# Designing a minibinder against a phenylalanine–tRNA ligase subunit

The target is the alpha subunit of phenylalanine–tRNA ligase from an unclassified Candidatus Gracilibacteria organism, possibly just one domain of it. The site is mostly helical and mixes leucines and phenylalanines with charged residues.

Target sequence: MEKELLSGLESLARKLESIQRLETENPDFRYFFQIKFEIQKNFDELILTKGLSEEEIGQKINDFRKKAGFLFLKYGRNLSAKSKAELGKFSEQKAIELEKFLLEESKKGLFKSIGQKVREILNK

The binder has 63 residues, forming two helices joined by a loop.

Starting design: GLRKALKDLIVTLNELLADKTQKVDAIEEAGFDSGPLAELHAQLKDAIAAIKRNISIAKRMLQ

The predicted pose of the binder on its target:
């Protein structure tokens, strides 16, 4: 079993090297996933934001879209039209999801604050 | 010892599996598996099968 695992790991290492070469040599893969992962990272950072007003949420969504546009400008020149279209759909879908989530969190915070004030009044 | 090394290897292999699966899913979602990334897609799927086999071997060695 030890020799079987070592042989299996050596075979796997060669497969991973071949994959890395393909990733490096293919502009659609290299830049497609670069842009996609940066958009996702920006989404993940912003979805943790709390205490935003509706106006501040609108500004954050505008900034999110602007960052995505910058990523397309910086990395997108060599992408196929299909890759650009798919990333555009992904980016817009994430912007819509982010806005919905942040607006819902803003409403929860408002109702929680109102509920706390009502409780304080009732306990006097 | 050997037992700790095998457990660490399995953790690493599972992380690698998640990474390659995510890439396959993204290629398939975009429809690129029949287009510009077809070779990469096929090699990623082959690597996923190999990762799973190595996880299975490592787990059997721990039994």
């Amino acid at each position: 079993m030890e020799k079987e695992l070592l042989s299996g790991l050596e075979s796997l290492a060669r497969k991973l090297e071949s994959i890395q070469r393909l990733e490096t040599e293919n502009p659609d893969f290299r830049y497609f996933f670069q842009i996609k992962f940066e958009i996702q990272k920006n989404f993940d950072e912003l979805i943790l934001t709390k205490g935003l007003s509706e106006e501040e949420i609108g500004q954050k969504i505008n900034d999110f879209r602007k960052k995505a546009g910058f990523l397309f400008l910086k990395y997108g020149r060599n992408l196929s039209a299909k890759s650009k279209a798919e990333l555009g759909k992904f980016s817009e879908q994430k912007a819509i999801e982010l806005e919905k989530f942040l607006l819902e969190e803003s409403k929860k915070g408002l109702f929680k604050s109102i509920g706390q004030k009502v409780r304080e009044i009732l306990n006097k | 010892g050997l037992r700790k090394a095998l457990k660490d290897l399995i953790v690493t292999l599972n992380e690698l599996l998640a990474d390659k699966t995510q890439k396959v899913d993204a290629i398939e979602e975009a429809g690129f598996d029949s287009g510009p990334l077809a070779e990469l897609h096929a090699q990623l799927k082959d690597a996923i099968a190999a990762i799973k086999r190595n996880i299975s071997i490592a787990k059997r060695m721990l039994q």

All structures and binding effects described here are computed, and none is measured. Each trial makes three edits to the binder and is compared with the working design, the best so far. Because edits arrive together, any explanation that singles one out is an inference.

## Along the two helices

Trial 1 puts histidine in place of Lys23, isoleucine in place of Ala50 and leucine in place of Ile57. Predicted affinity falls. On the first helix, histidine still meets target Phe29 but loses lysine's salt bridge to target Glu23, a plausible cost. On the second, Ile50 adds contact with target Leu12, while Leu57 keeps the same partners. The starting design stays.

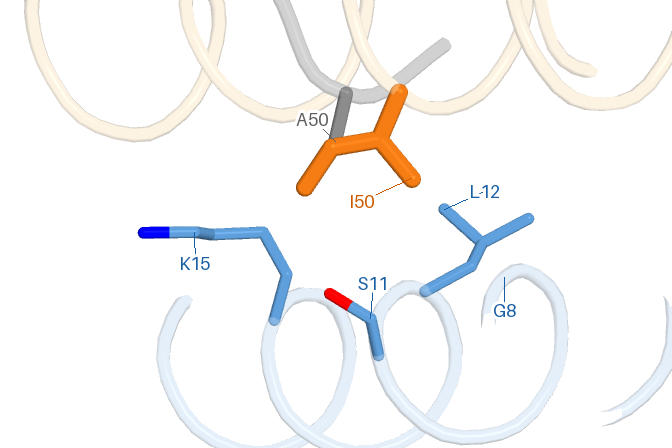
Isoleucine in place of Ala50 near target Leu12 and Lys15, with the old side chain gray, the new one orange and target residues blue. Here and below, any dashes link polar atoms that lie close in one sampled model; some don't hold up in repeat predictions, and the text doesn't count them.

Trial 2 tries phenylalanine in place of Leu9, glutamate in place of Leu16 and leucine in place of Arg60. The set is predicted to diminish binding sharply and is dropped. The ring at position 9 loses target Leu5, and Leu60 cannot keep the salt bridge to target Glu4. Glu16 only grazes target Leu16, a greasy neighbor that offers a charge no partner.

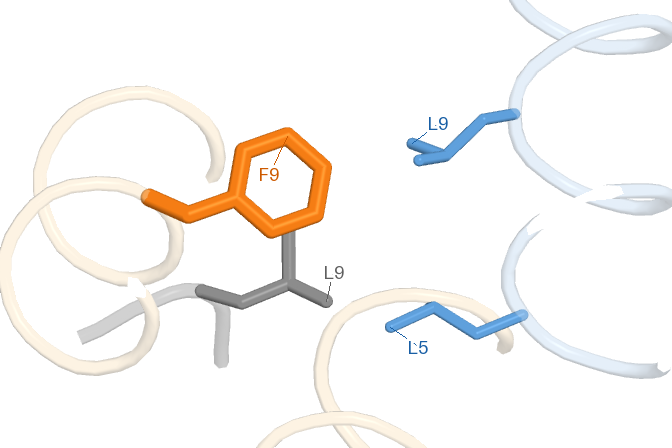
Phenylalanine in place of Leu9, with target Leu5 and Leu9.

Trial 3 brings methionine in place of Phe32, leucine in place of Gln43 and serine in place of Ala50. This is predicted to be harmless, though no gain, so it is not kept. In the loop, methionine holds target Phe32 and Ser83 but releases Lys82. Leu43 trades a hydrogen bond to target Ser18 for simple packing, and Ser50 sits against target Lys15 as alanine did. That hydrogen bond seems dispensable.

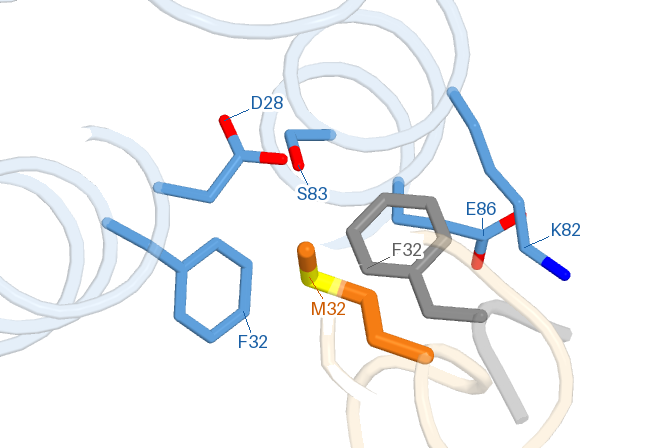
Methionine in place of Phe32, with target Phe32, Lys82 and Ser83.

Trial 4 uses threonine in place of Leu16, valine in place of Leu37 and valine in place of Ile57. Predicted affinity holds about level, and the working design is unchanged. The shorter side chains at 16 and 57 keep their partners. Val37 loses target Phe33, but binder Lys23 picks up that ring and target Phe37, perhaps compensating.

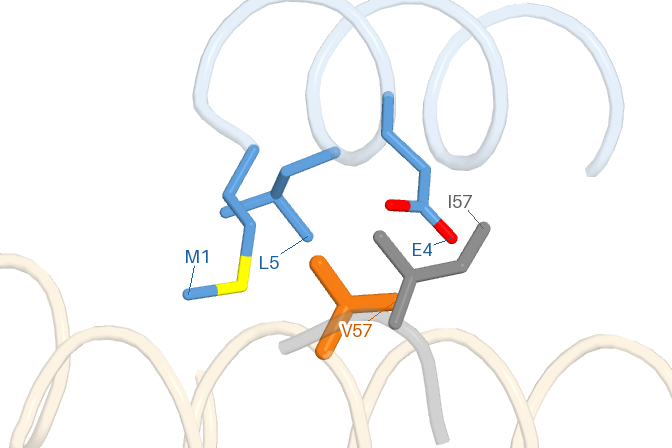
Valine in place of Ile57, with target Met1, Glu4 and Leu5.

## The middle of the site and its aromatic flank

Trial 5 has asparagine in place of Lys20, phenylalanine in place of Ile27 and phenylalanine in place of Gln43. It is computed to be unfavorable and is set aside. Position 20 remains marginal to the interface. Ile27 lay against target Phe33, whereas its bulkier replacement finds no lasting partner. Phe43 covers target Ser18, Ile19 and Leu22, though a rigid ring may fit that surface awkwardly.

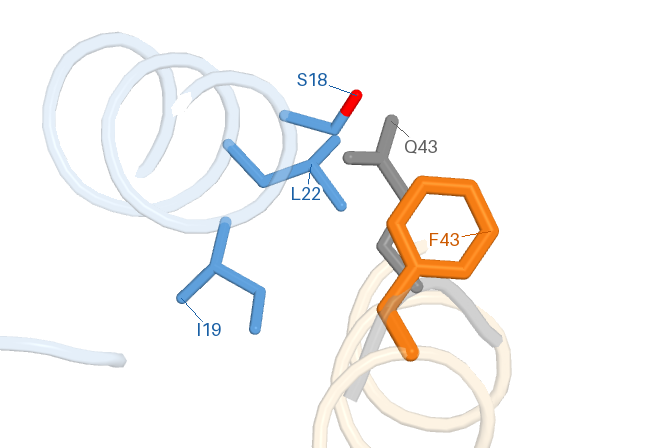
Phenylalanine in place of Gln43, with target Ser18, Ile19 and Leu22.

Trial 6 introduces arginine in place of Gln22, alanine in place of Pro36 and methionine in place of Gln43. Together they are predicted to boost binding, and all three enter the working design. Arg22 stays against target Phe37. Ala36 exchanges a backbone hydrogen bond to target Asn26 for contact with Phe29, and flexible, nonpolar Met43 lies on target Ser18 and Ile19. Binder Lys23 also gains target Phe33 and Phe37, and binder Ala26 gains target Lys36. Closer seating on the aromatic patch may help, although similar gains in trial 4 brought no predicted benefit.

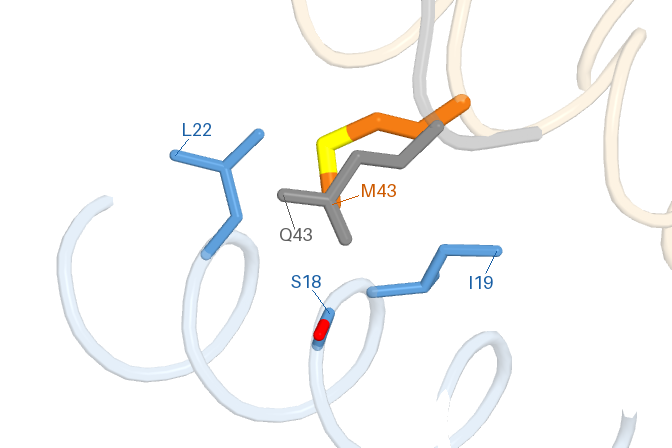
Methionine in place of Gln43, with target Ser18, Ile19 and Leu22.

Trial 7 sets tyrosine in place of Leu13, tyrosine in place of Glu29 and threonine in place of Leu37. The design is predicted to bind much worse and is discarded. Tyr13 engages target Leu9 and Leu12, and Thr37 switches from target Phe29 to Phe33. Tyr29 abandons a salt bridge with target Lys36 to reach Phe37, Gln40 and Asp44. Meanwhile binder Arg22 and Lys23 leave target Phe37, suggesting that the new contacts come at the price of a shifted helix.

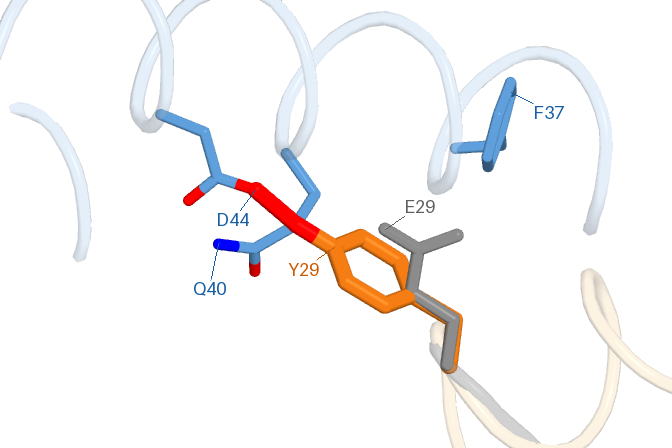
Tyrosine in place of Glu29, with target Phe37, Gln40 and Asp44 and the old binder laid onto the new pose.

Trial 8 combines leucine in place of Lys20, glycine in place of Ala36 and phenylalanine in place of Met43. These are predicted to be harmful, so none is kept. Leu20 remains peripheral, and Phe43 adds target Leu22. Glycine, with no side chain, nearly loses target Phe29 and may loosen the start of the second helix. Nearby, binder Phe32 leaves target Phe32 and Lys82.

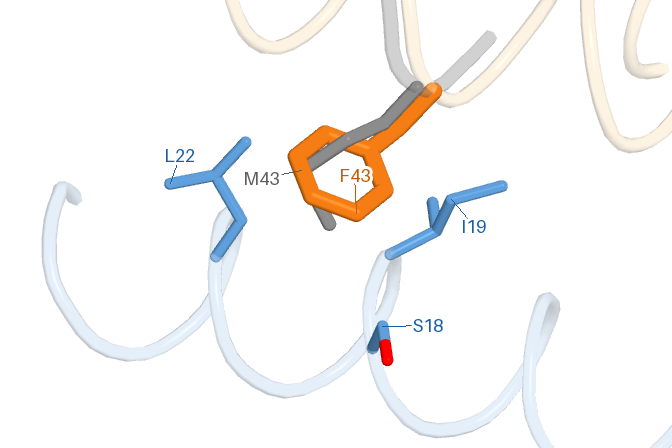
Phenylalanine in place of Met43, with target Ser18, Ile19 and Leu22.

## The loop and the target's first helix

Trial 9 places valine in place of Glu29, glutamate in place of Asp33 and leucine in place of Ile57. Predicted affinity drops, and the edits go no further. Val29 touches target Glu86, Glu33 reaches target Lys82, and Leu57 keeps target Glu4 and Leu5. As in trial 7, however, the salt bridge to target Lys36 disappears along with contacts to Phe37, suggesting that Glu29 helps position its helix.

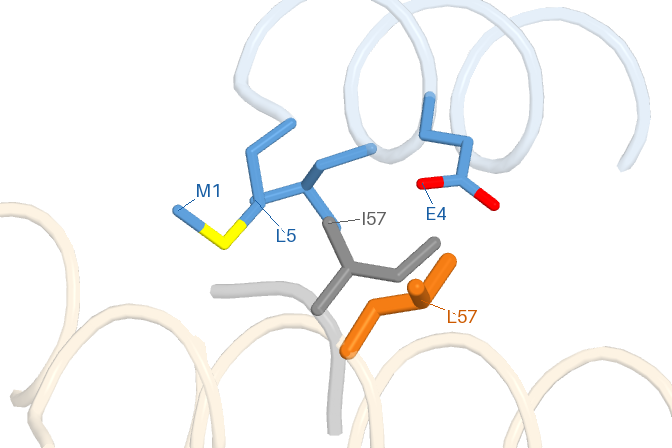
Leucine in place of Ile57, with target Met1, Glu4 and Leu5.

Trial 10 tests histidine in place of Leu9, isoleucine in place of Leu13 and serine in place of Asp46. The result is computed to be strongly unfavorable and is not adopted. Position 13 stays marginal. Like phenylalanine earlier, His9 loses target Leu5, as does binder Asn54. Ser46 offers target Lys15 a hydrogen bond where aspartate offered an opposite charge, probably a weaker pairing.

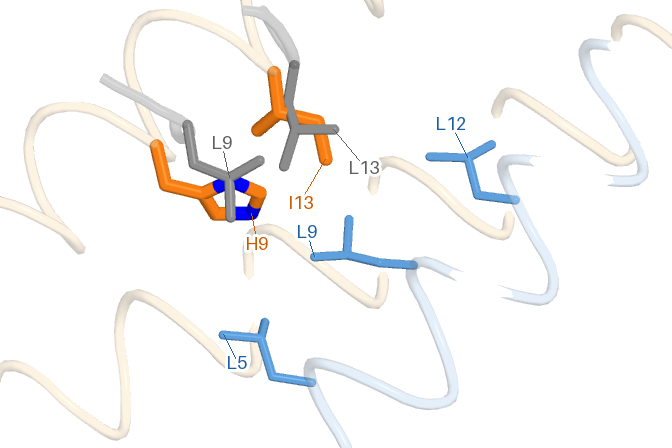
Histidine in place of Leu9 and isoleucine in place of Leu13, with target Leu5, Leu9 and Leu12.

Trial 11 puts proline in place of Leu9, glycine in place of Ala26 and leucine in place of Ala50. Predicted affinity falls steeply, leaving the working design as it was. Pro9 has no stable hold on the target, and Gly26 gives up target Phe33. Both residues also tend to destabilize helices. Leu50 gains target Ser11 and Leu12, evidently too little to compensate.

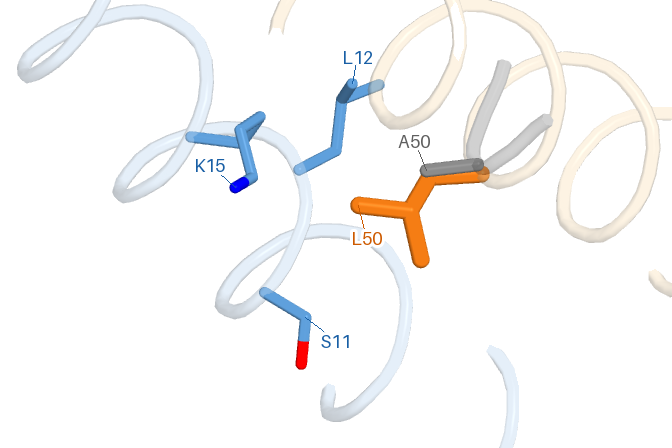
Leucine in place of Ala50, with target Ser11, Leu12 and Lys15.

Trial 12 tries methionine in place of Lys20, glutamine in place of Asp46 and tryptophan in place of Ala58. The design is predicted to bind far worse and is dropped. Its placement on the target is too uncertain for new contacts to be read. Ala58 sat against target Leu5, where tryptophan may not fit, and glutamine removes the charge facing target Lys15. Both explanations are tentative.

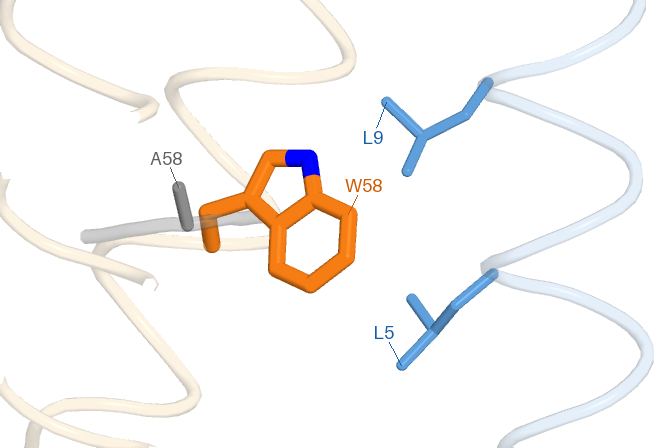
Tryptophan in place of Ala58, with target Leu5 and Leu9.

## Around the target's Glu23

Trial 13 brings leucine in place of Ile27, tyrosine in place of Leu40 and leucine in place of Met43. This is predicted to diminish binding and is not retained. Leu27 keeps target Phe33, Tyr40 keeps leucine's partners and adds a hydrogen bond to target Glu23, and Leu43 moves from target Ile19 to Leu22. The contacts do not readily explain the loss.

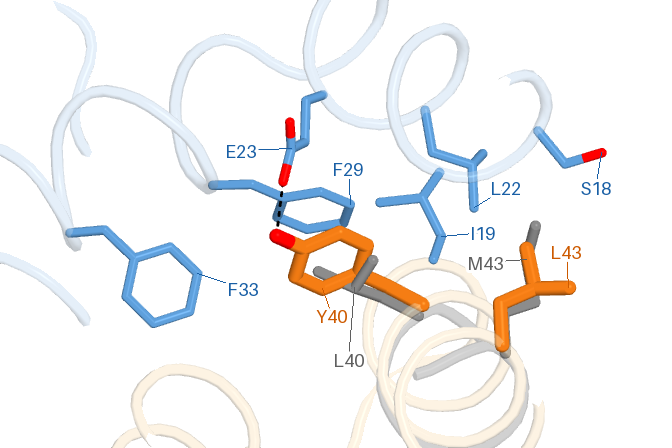
Tyrosine in place of Leu40 and leucine in place of Met43, with target Ser18, Ile19, Leu22, Glu23, Phe29 and Phe33.

Trial 14 uses leucine in place of Lys20, serine in place of Lys23 and valine in place of Leu37. They are predicted to be very harmful and are left behind. Positions 20 and 37 keep their partners. Lys23 paired its charged tip with target Glu23 and met Phe33 and Phe37, and short serine does neither. Ser23 and binder Asp19 instead engage target Arg30, while binder Glu29 loses target Lys36, pointing to a displaced helix.

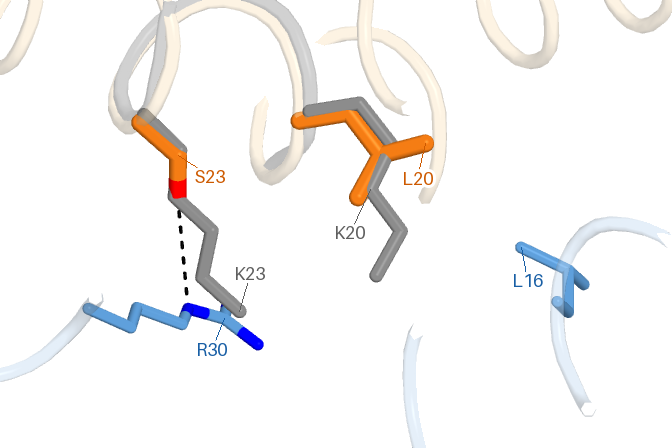
Serine in place of Lys23 and leucine in place of Lys20, with target Leu16 and Arg30 and the old binder laid onto the new pose.

## The two ends of the interface

Trial 15 has phenylalanine in place of Leu16, asparagine in place of Phe32 and tryptophan in place of Asn54. The set is computed to be highly unfavorable and is discarded. Phe16 meets target Leu16 more fully, but Asn32 loses the loop's hold on target Phe32, Lys82 and Glu86. Asn54 hydrogen-bonded to the backbone of target Gly8 and Leu9, where glycine allows a close approach. Tryptophan loses those bonds and may wedge the helices apart, since binder Leu9 and Ile57 both leave target Leu5.

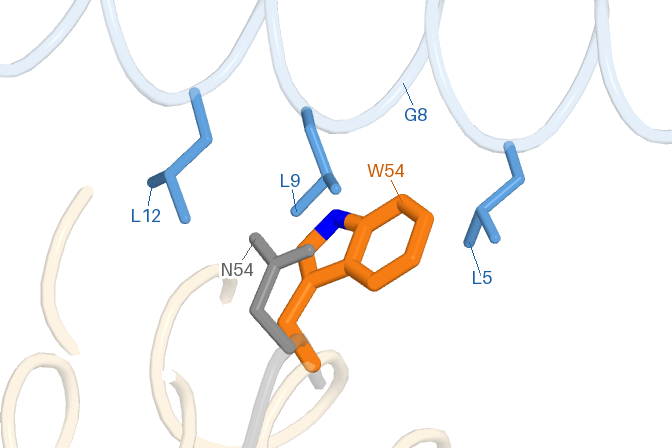
Tryptophan in place of Asn54, with target Leu5, Gly8, Leu9 and Leu12.

Trial 16 introduces isoleucine in place of Leu6, glutamate in place of Asp46 and glutamate in place of Arg60. Predicted affinity declines, so the working design stands. Position 6 loses a faint contact with target Leu5. Glu46 keeps the negative charge yet loses the salt bridge to target Lys15, suggesting that length matters too. Glu60 rests on target Met1 and may be repelled by Glu4, arginine's former partner.

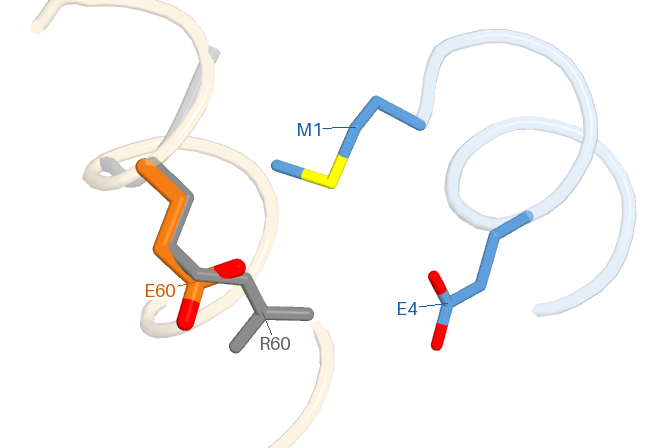
Glutamate in place of Arg60, with target Met1 and Glu4.

Trial 17 combines alanine in place of Leu16, glutamine in place of Arg22 and asparagine in place of Lys23. The design is predicted to bind much worse and is not kept. Ala16 falls out of contact, Gln22 only brushes target Phe37, and Asn23 loses the salt bridge to target Glu23 and most of the aromatic contact. The evidence again favors a long, positive side chain at 23.

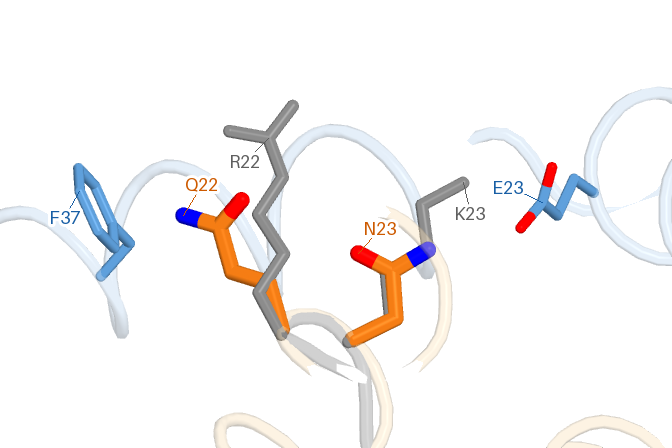
Asparagine in place of Lys23 and glutamine in place of Arg22, with target Glu23 and Phe37 and the old binder laid onto the new pose.

Trial 18 tests tryptophan in place of Leu37, serine in place of Ala50 and lysine in place of Arg60. Predicted affinity rises, and all three are carried forward. Leu37 touched only target Phe29, whereas tryptophan's broad ring spans Phe29, Phe32 and Phe33. Ser50 stays against target Lys15. Lys60 rests on target Met1 without the salt bridge to Glu4, so that bridge appears optional. Tryptophan is the likeliest source of the gain, though it is never tested alone.

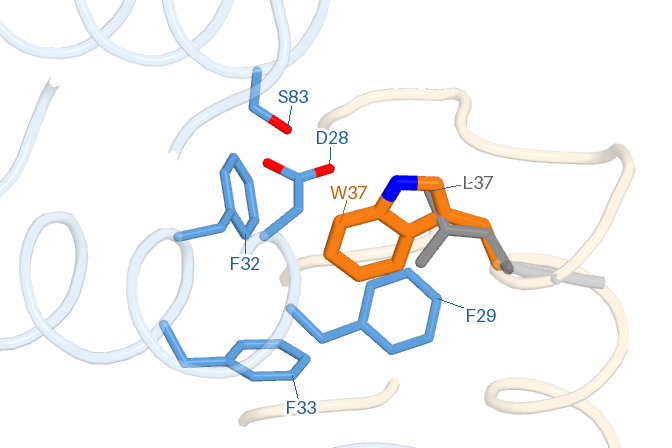
Tryptophan in place of Leu37, with target Phe29, Phe32 and Phe33.

## The whole interface

The best design overall carries Arg22, Ala36 and Met43 from trial 6, and Trp37, Ser50 and Lys60 from trial 18. It is predicted to bind far better than the starting design, with a confidently modelled interface.

Final design: GLRKALKDLIVTLNELLADKTRKVDAIEEAGFDSGAWAELHAMLKDAIASIKRNISIAKKMLQ

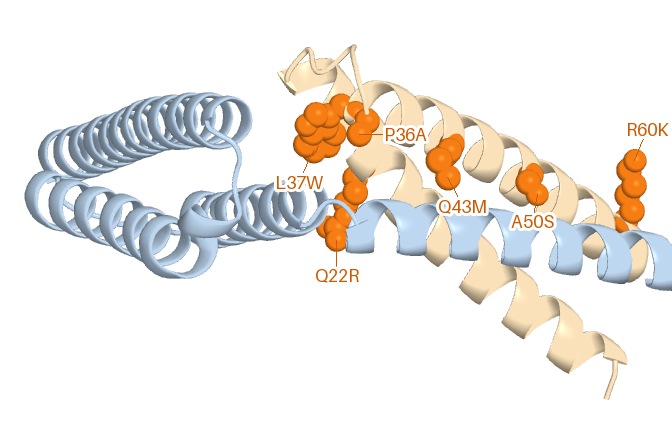
The final complex, with the target pale blue, the binder pale orange and the side chains that differ from the start as orange spheres.

The predictions favor covering the target's aromatic patch of Phe29, Phe32, Phe33 and Phe37. The binder does so with tryptophan at 37, a large nonpolar residue at 32, alanines at 26 and 36, Ile27, Leu40, and long side chains at 22 and 23. Along the target's first helix, the predictions favor binder Leu9 against Leu5 and Leu9, flexible Met43 against Ile19, and Asn54 bonding to the backbone. They also favor keeping three salt bridges: binder Lys23 to target Glu23, binder Glu29 to target Lys36, and binder Asp46 to target Lys15.

Binder positions 50 and 58 appear best kept small, 57 branched like isoleucine or valine, and 60 positive. With the caution that every edit is judged in company, the predictions argue against rings at 9, 43 and 54, glycine or proline substitutions in the helices, and extra contacts bought by giving up those salt bridges.